Client: Which surface of the target does this nanobody cover?

Consultant: The target is the bacterial nucleoid-associated protein A2Y83_04975. The nanobody covers a tryptophan-bearing loop, the adjoining strands and a charged helix face. Nothing here was measured: structures and binding effects alike come from a model.

Client: Here are the sequences, numbered sequentially rather than by an antibody scheme.

Target: MFNKLKQFKDMRDQAKQMQNALSKETAEGTGAWGKVKVTMDGNMEIIKLEIADEMMANKEKLADGIKDAHKDAMKRIQKIMAKKMQEMGGFGNFPWLS

Starting nanobody: QVQLQESGGGLVQAGGSLRLSCAASEHPFGVNERGWFRQAPGKEREFVAAINWYSGTIYYADSVKGRFTISRDNAKRTQYLQMSSLKPEDTAVYYCAARVRTPTGGSTRYTDYWGQGTQVTVSS

In silico complex, binder last:
């Protein structure tokens, strides 16, 4: 019983440490020539969304700009994270990540 | 490195039309957007139009909506700006541009590449 509790706590602590490390990796994507910017972290969270005032005049183009910026940020963060994991020798201690 | 070359500028009477072309030497790695800007004497360079590489979404400045059309031919690595119903206030040097992101990790930095510009003059 105590060995299972320690094992569970160790897994949770390791997951928390991985979440913290991933949150320090960020990438910015843009749409509409920089009038919309999305910043994402390594946990795929959007941590910032910036919209220039002129985008507010057309709801459909604003939505397109957000989608473009999000896709751009996603591609970048995925590439950064893949390269970082390759440099660290793979995913052996993070089974929920592989 | 991307090199951009504009063509198609010239003198035209008000109400007329011109088609600008912009050829790129290569598809730059990480390019998201291609666009057109213009600069009248004594004024700052202003946005005219852009097209997103992935989505094909097109954006125009309010001053040119309904009169200008941006398009692309990816096989020729060429962008076009069709200008119609031209006015004397459209007189400017027109620049094509490409916004290129660095592919490496860390901070995101954009580099904008510019053509040399082509003069458009609209007489009354």
């Amino acid at each position: 019983m105590f060995n299972k509790l320690k094992q569970f706590k160790d897994m949770r602590d390791q997951a928390k440490q991985m979440q913290n490390a991933l949150s320090k990796e960020t990438a910015e994507g843009t749409g509409a020539w920089g009038k919309v910017k999305v910043t994402m972290d390594g946990n795929m969270e959007i941590i910032k969304l910036e919209i220039a005032d002129e985008m507010m005049a057309n709801k459909e183009k604003l939505a397109d700009g957000i989608k473009d910026a999000h896709k751009d940020a996603m591609k970048r963060i995925q590439k950064i994270m893949a390269k970082k994991m390759q440099e660290m020798g793979g995913f052996g201690n993070f089974p929920w990540l592989s | 490195q991307v090199q951009l070359q504009e063509s198609g500028g010239g003198l035209v009477q008000a109400g007329g039309s011109l088609r600008l072309s912009c050829a790129a030497s290569e598809h730059p790695f990480g390019v998201n957007e291609r666009g057109w800007f213009r600069q009248a004497p004594g004024k700052e360079r202003e946005f005219v139009a852009a097209i997103n590489w992935y989505s094909g979404t097109i954006y125009y400045a309010d001053s040119v909506k309904g009169r200008f059309t941006i398009s692309r031919d990816n096989a020729k690595r060429t962008q076009y700006l069709q200008m119609s119903s031209l006015k004397p206030e459209d007189t400017a040097v027109y620049y094509c541009a490409a916004r290129v992101r660095t592919p490496t990790g860390g901070s995101t930095r954009y580099t904008d590449y510019w053509g040399q510009g082509t003069q458009v003059t609209v007489s009354s």

With this as the working design, what does Gly35Gln + Pro103Ile + Gly106Ala do?

Consultant: Computed binding goes down sharply. The original residues only graze the target: Gly35 in CDR1 at Trp33, and Pro103 and Gly106 in CDR3 around Lys79 and Ile80. The variant has no reliable pose, so the cause is unclear.

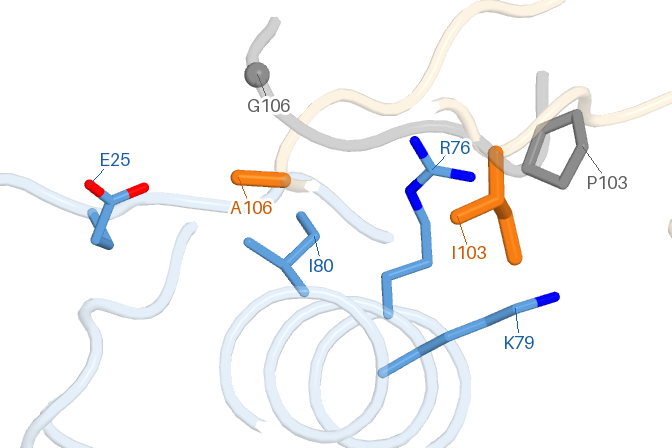
Gly106Ala and Pro103Ile overlaid on the earlier pose near target Lys79 and Ile80, with old side chains gray, new ones orange and target residues blue. These views use one predicted model apiece and draw its polar contacts as dashes; a bond that most other predictions lack is treated as absent in the text.

Client: And Asn52Asp + Ser55Ile, in CDR2?

Consultant: Predicted binding is reduced. Asn52 rests against target Asp68, and Ser55 hydrogen-bonds to it. The new contacts are uncertain, but adding negative charge and removing a hydroxyl beside that carboxylate could both hurt.

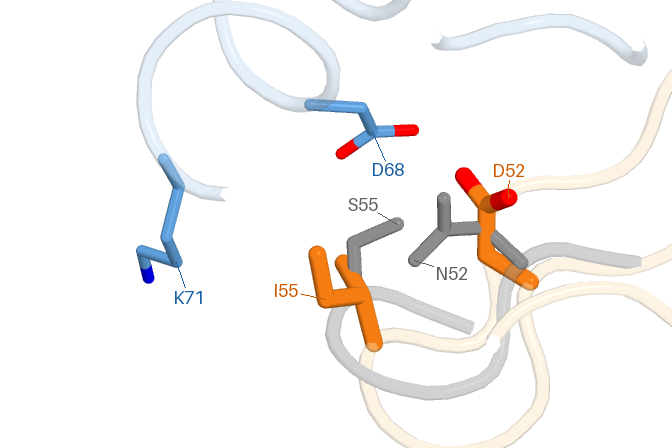
Asn52Asp and Ser55Ile overlaid near target Asp68 and Lys71.

Client: What about Arg34Lys + Tyr54Asn?

Consultant: It is predicted to bind more tightly and becomes the working design. Tyr54 in CDR2 lies against target Lys75; the smaller Asn54 keeps that contact and hydrogen-bonds to target Asp72 and, through its backbone, Lys75. Position 34 in CDR1 stays peripheral. Asn54 may suit this charged helix better, though the pose also shifts, trading contacts elsewhere, and neither substitution is isolated.

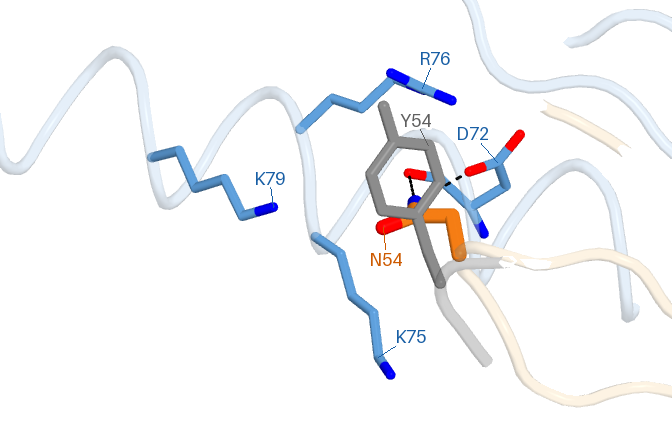
Tyr54Asn in the new pose, near target Asp72 and Lys75.

Client: How does Lys34His + Thr57Asn + Asp112Trp fare?

Consultant: Computed binding falls steeply, with no dependable pose. Thr57 in CDR2 hydrogen-bonds to target Asp68, while Lys34 and CDR3's Asp112 skim target Trp33. Disturbing that bond or crowding the tryptophan might be responsible.

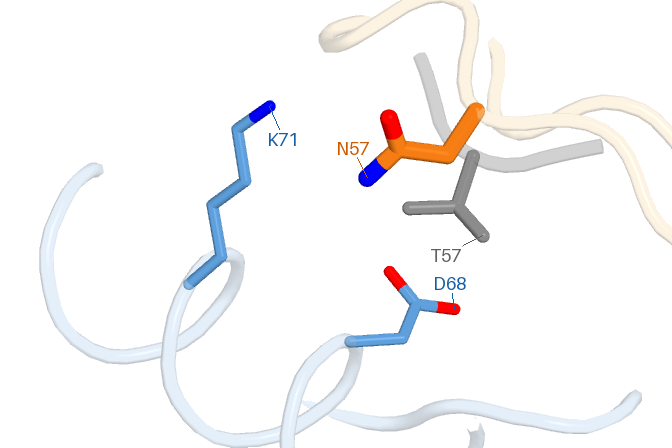
Thr57Asn overlaid near target Asp68 and Lys71.

Client: And Asn32Leu + Arg99Tyr?

Consultant: Predicted binding is greatly improved, making this the working design. Arg99 in CDR3 contacts target Trp33 but sits near the positive Lys37. Tyr99 lies against target Trp33 and Gly34, plausibly keeping the packing without the repulsion. In CDR1, Leu32 gives up hydrogen bonds to target Thr30 and Arg76 and makes little contact, so its contribution is unclear.

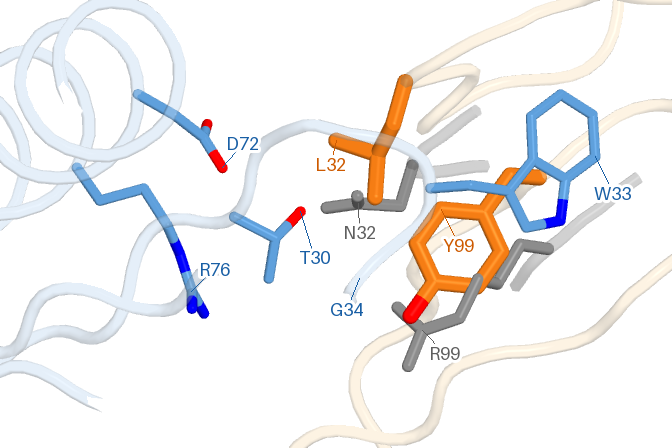
Arg99Tyr and Asn32Leu with target Thr30, Trp33, Gly34 and Arg76.

Client: What happens with Gly35Arg + Ala97Gly?

Consultant: Computed binding drops heavily. Gly35 and CDR3's Ala97 both border target Trp33. The variant cannot be placed reliably, but arginine may crowd that ring while glycine removes a supporting methyl group.

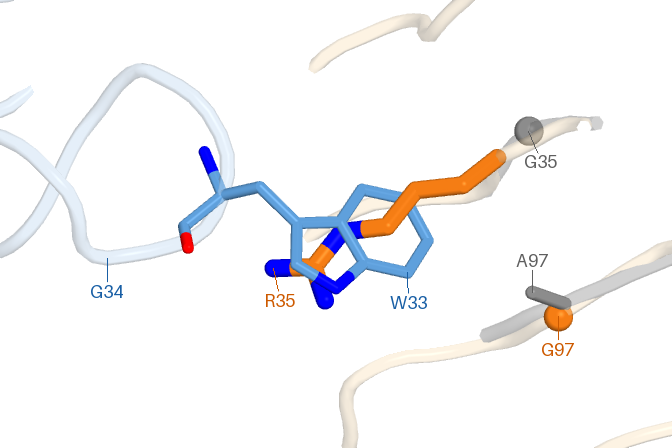
Gly35Arg and Ala97Gly overlaid near target Trp33 and Gly34.

Client: Asn52Gln + Tyr59Asn + Tyr99His?

Consultant: This is predicted to bind much more weakly. Tyr59 in CDR2 touches target Ala32 and hydrogen-bonds to Asp68 and the helix backbone, whereas Asn59 scarcely reaches target Asp64. His99 keeps target Trp33 but loses Gly34, and Gln52 still meets target Asp68. Losing the tyrosines' reach is a likely cause.

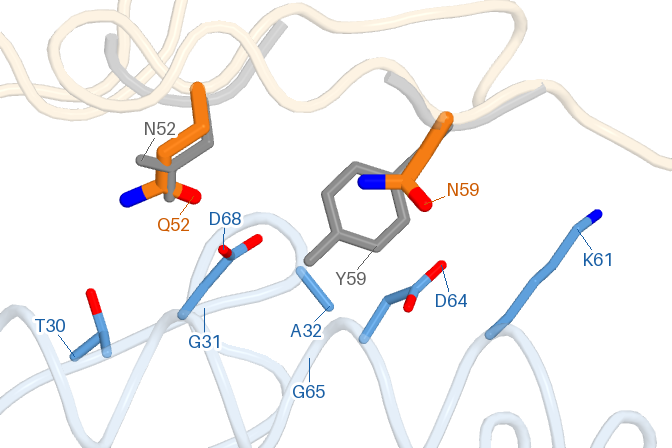
Tyr59Asn and Asn52Gln with target Ala32, Asp64 and Asp68.

Client: What of Gly35Glu + Tyr59Arg?

Consultant: Predicted binding is greatly reduced, and the pose is unresolved. Arginine might seem suited to target Asp64 and Asp68, but probably cannot reproduce Tyr59's fit. Glu35 also brings bulk and charge toward target Trp33.

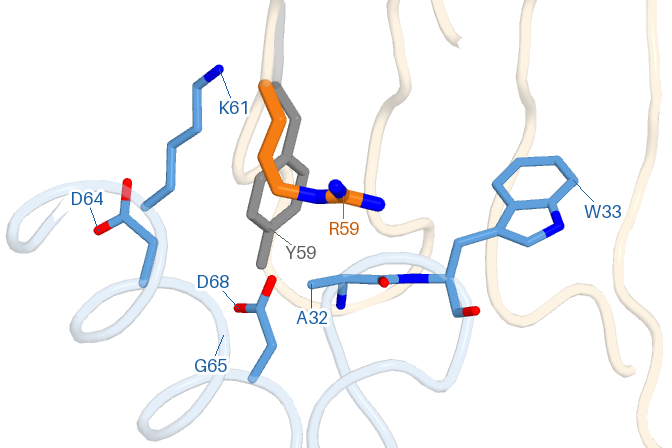
Tyr59Arg overlaid near target Ala32, Asp64 and Asp68.

Client: And Asn52Ser + Asn54Asp?

Consultant: Computed binding goes far down. Asn52 contacts target Asp68, and Asn54 hydrogen-bonds to target Lys75. Without a trustworthy pose, I can only suggest that serine is too short or that target Asp72 repels the new aspartate.

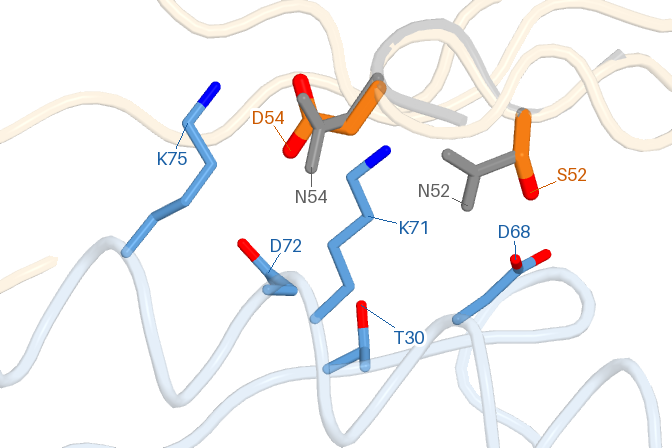
Asn52Ser and Asn54Asp overlaid near target Asp68, Asp72 and Lys75.

Client: How about Glu33Asp + Asn54Thr?

Consultant: Predicted binding is essentially unchanged, so the working design stays. In CDR1, Asp33 keeps Glu33's contacts with target Trp33 but loses Ala32, and Thr54 loses the hydrogen bond to target Lys75. Those lost contacts appear dispensable here.

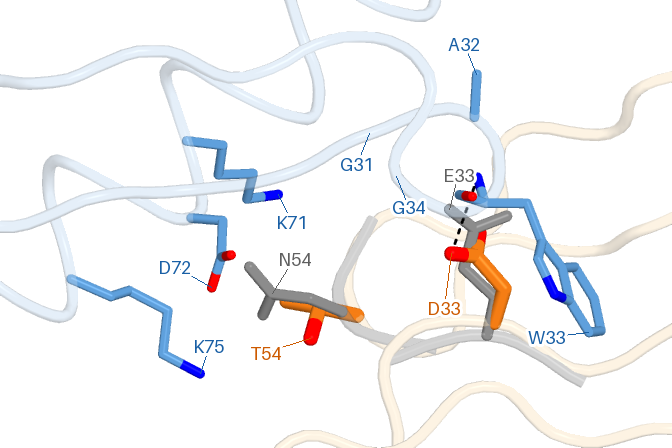
Glu33Asp and Asn54Thr with target Ala32, Trp33 and Lys75.

Client: Leu32Asn + Tyr59Arg + Tyr99Arg?

Consultant: Much weaker binding is predicted, with no settled pose. This reverses the earlier favorable pair and also removes Tyr59's hydrogen bonds to the target helix, so it probably disturbs both loop and helix contacts.

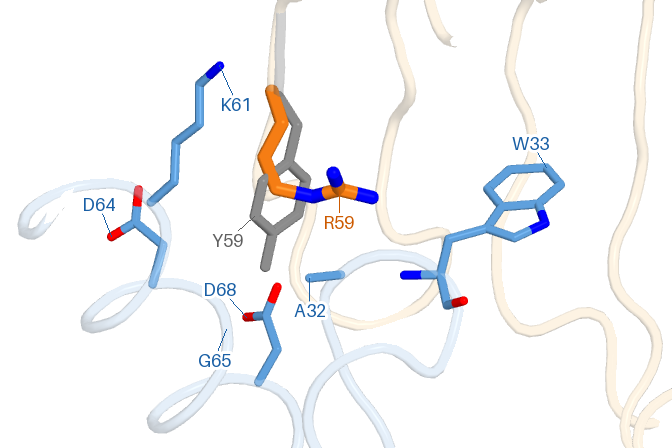
Tyr59Arg overlaid near target Asp64, Gly65 and Asp68.

Client: What does Leu32Asn + Ala98Trp give?

Consultant: Computed binding goes down markedly, although Asn32 regains a hydrogen bond to target Thr30. Position 98 in CDR3 only brushes target Trp33 with either side chain. The contacts do not explain this loss.

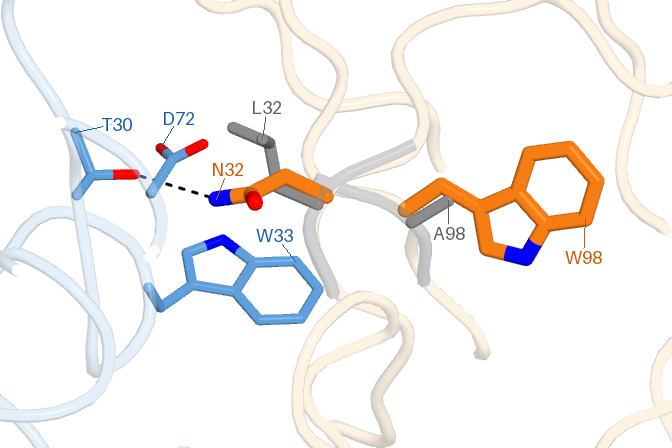
Leu32Asn and Ala98Trp with target Thr30, Trp33 and Asp72.

Client: And Asn54Lys + Tyr59Phe?

Consultant: It is predicted to bind far more weakly, and its placement is uncertain. Phenylalanine lacks the hydroxyl that Tyr59 offers the target helix, while lysine replaces a hydrogen-bond partner of target Lys75 with a like charge. Either could matter.

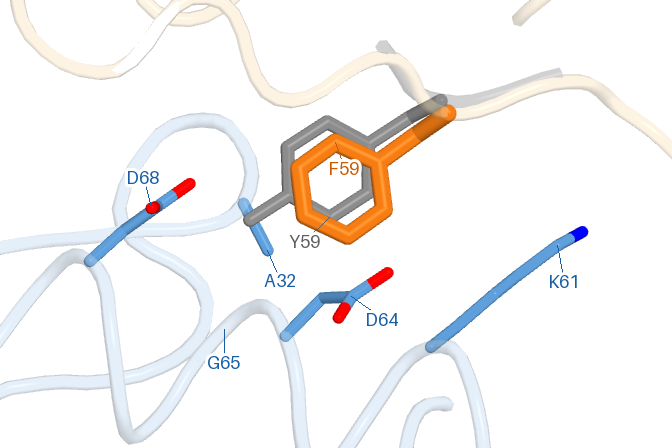
Tyr59Phe overlaid near target Asp64, Gly65 and Asp68.

Client: Gly35Arg + Thr108Pro?

Consultant: Predicted binding is severely reduced, with no credible pose. Gly35 and CDR3's Thr108 lightly touch target Trp33 and Arg76, respectively. Arginine may lack room, and proline may distort CDR3.

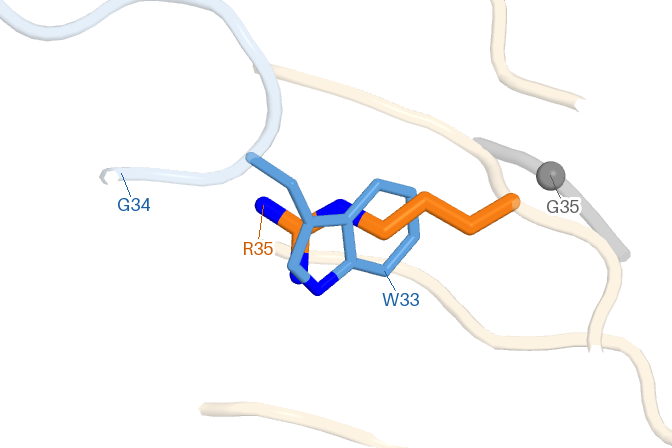
Gly35Arg overlaid near target Trp33 and Gly34.

Client: What about Glu33Ser + Ser55Thr + Asp112Asn?

Consultant: Computed binding goes up, and this becomes the working design. Ser33 still contacts target Trp33, without Glu33's hydrogen bonds to the loop backbone. Thr55 keeps the bond to target Asp68 and adds packing against Lys71 and Asp72. Asn112, like Asp112, hydrogen-bonds to target Trp33. Elsewhere, Asn52 and Asn54 gain hydrogen bonds, while contacts with target Asp64 are lost. Extra packing and less negative charge may both help, but their shares cannot be separated.

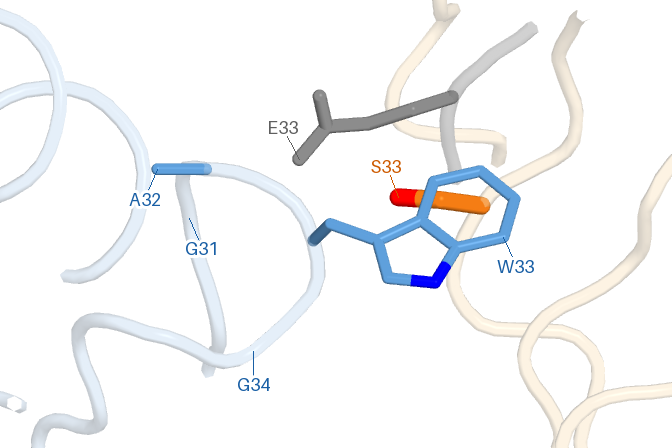
Glu33Ser with target Ala32, Trp33 and Gly34.

Client: How does Asn54Ile + Tyr59Arg compare?

Consultant: Computed binding plunges, leaving no reliable pose. Isoleucine cannot supply Asn54's side-chain hydrogen bonding near target Asp72, and arginine probably breaks Tyr59's bridge between target Ala32 and Asp68.

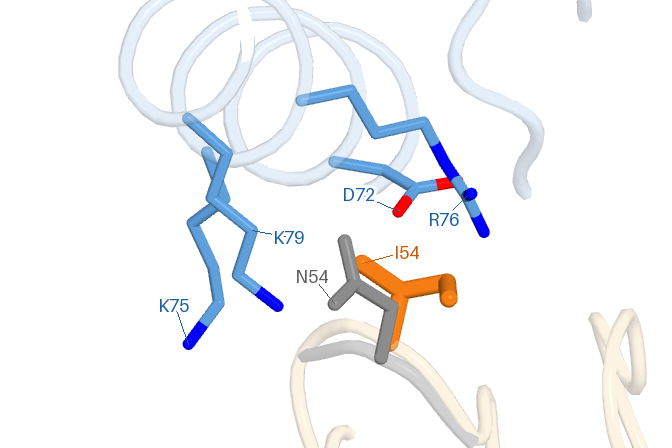
Asn54Ile overlaid near target Asp72, Lys75 and Arg76.

Client: And Asn52Asp + Tyr99Phe?

Consultant: Predicted binding is much reduced, and the new contacts are unknown. Asn52 hydrogen-bonds to target Asp68 and the Thr30 backbone, so aspartate would swap a donor for a potentially repelling charge. Losing Tyr99's hydroxyl near target Trp33 and Gly34 may also count.

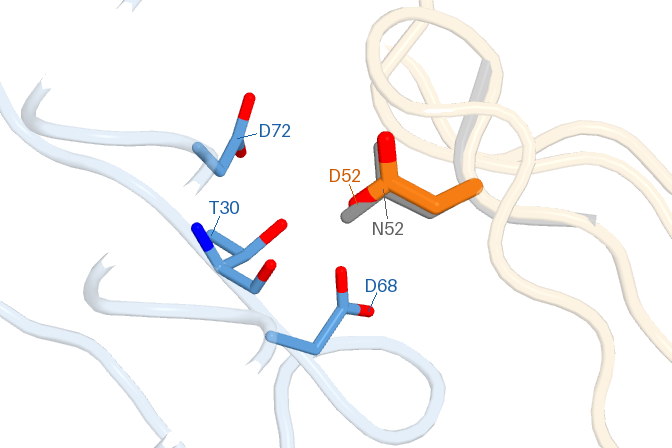
Asn52Asp overlaid near target Thr30, Asp68 and Asp72.

Client: Tyr99Arg + Arg101Trp?

Consultant: This variant is predicted to bind much more weakly and has no clear pose. It removes the tyrosine ring from target Trp33 and the salt bridge between CDR3's Arg101 and target Glu28. Those losses presumably outweigh any relief of repulsion near target Arg76.

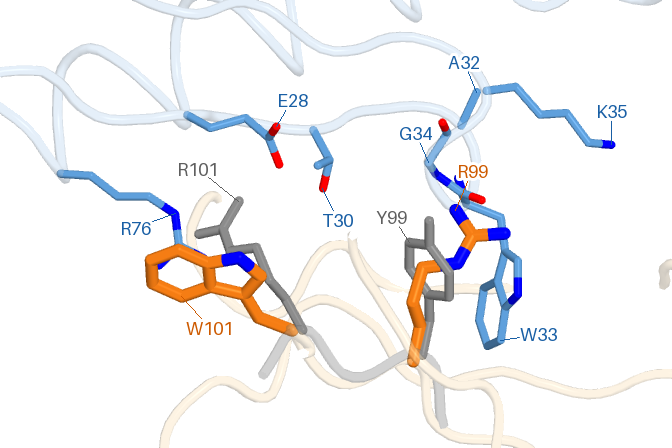
Arg101Trp and Tyr99Arg overlaid near target Glu28, Trp33 and Arg76.

Client: What about Leu32Gln + Asn112His?

Consultant: Computed binding goes down. Unlike leucine, Gln32 hydrogen-bonds to target Thr30 and Asp72, and His112 adds packing to the existing bond with target Trp33. However, Arg101 loses its salt bridge and backbone bond with target Glu28, which may cost more than the new contacts return.

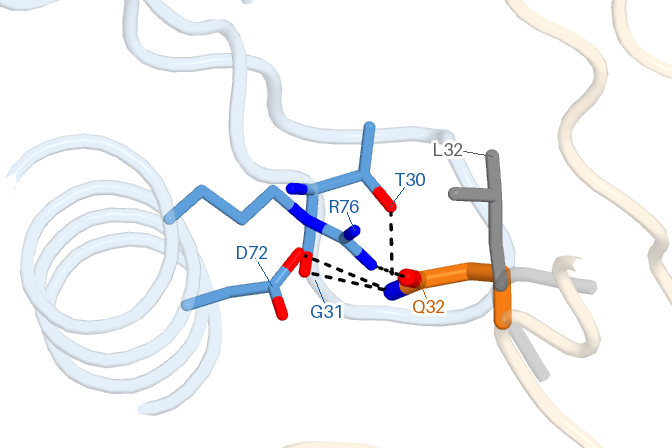
Leu32Gln with target Thr30, Asp72 and Arg76.

Client: Which design comes out best?

Consultant: The working design carrying Asn32Leu + Glu33Ser + Arg34Lys + Tyr54Asn + Ser55Thr + Arg99Tyr + Asp112Asn. It has a confidently modelled interface and is predicted to bind far more tightly than the start.

Its sequence: QVQLQESGGGLVQAGGSLRLSCAASEHPFGVLSKGWFRQAPGKEREFVAAINWNTGTIYYADSVKGRFTISRDNAKRTQYLQMSSLKPEDTAVYYCAAYVRTPTGGSTRYTNYWGQGTQVTVSS

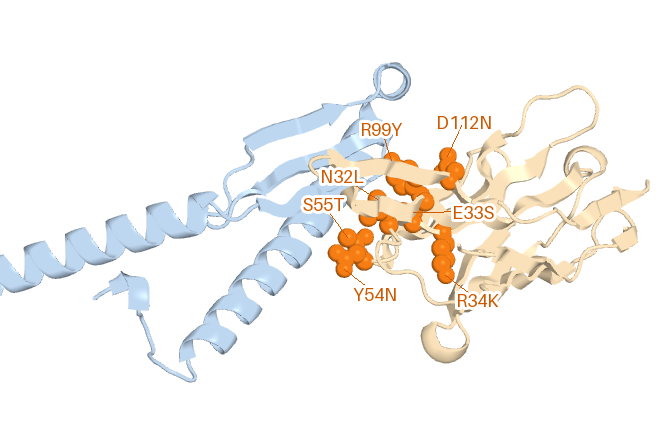
The final complex, with the target pale blue, the binder pale orange and side chains that differ from the start as orange spheres.

Client: So what does this target want from a binder?

Consultant: The predictions favor two anchors. Target Trp33 is surrounded by the binder's aromatic Phe37 and Tyr99, small Ser33, Ala50 and Ala97, and hydrogen-bonding Asn112. Target Asp68 takes neutral hydrogen-bond donors from binder Asn52, Thr55, Thr57 and Tyr59. Around these anchors, the best design has a compact, neutral polar residue at 54, leucine at 32, and salt bridges from Arg101 to target Glu28 and from Asp62 to target Lys61.

They disfavor enlarging binder Gly35, replacing Asn52, Tyr59 or Tyr99, and putting a charge at 54. Extra hydrogen bonds at 32 do not ensure tighter predicted binding. Since every variant combines substitutions, each of these preferences remains an inference.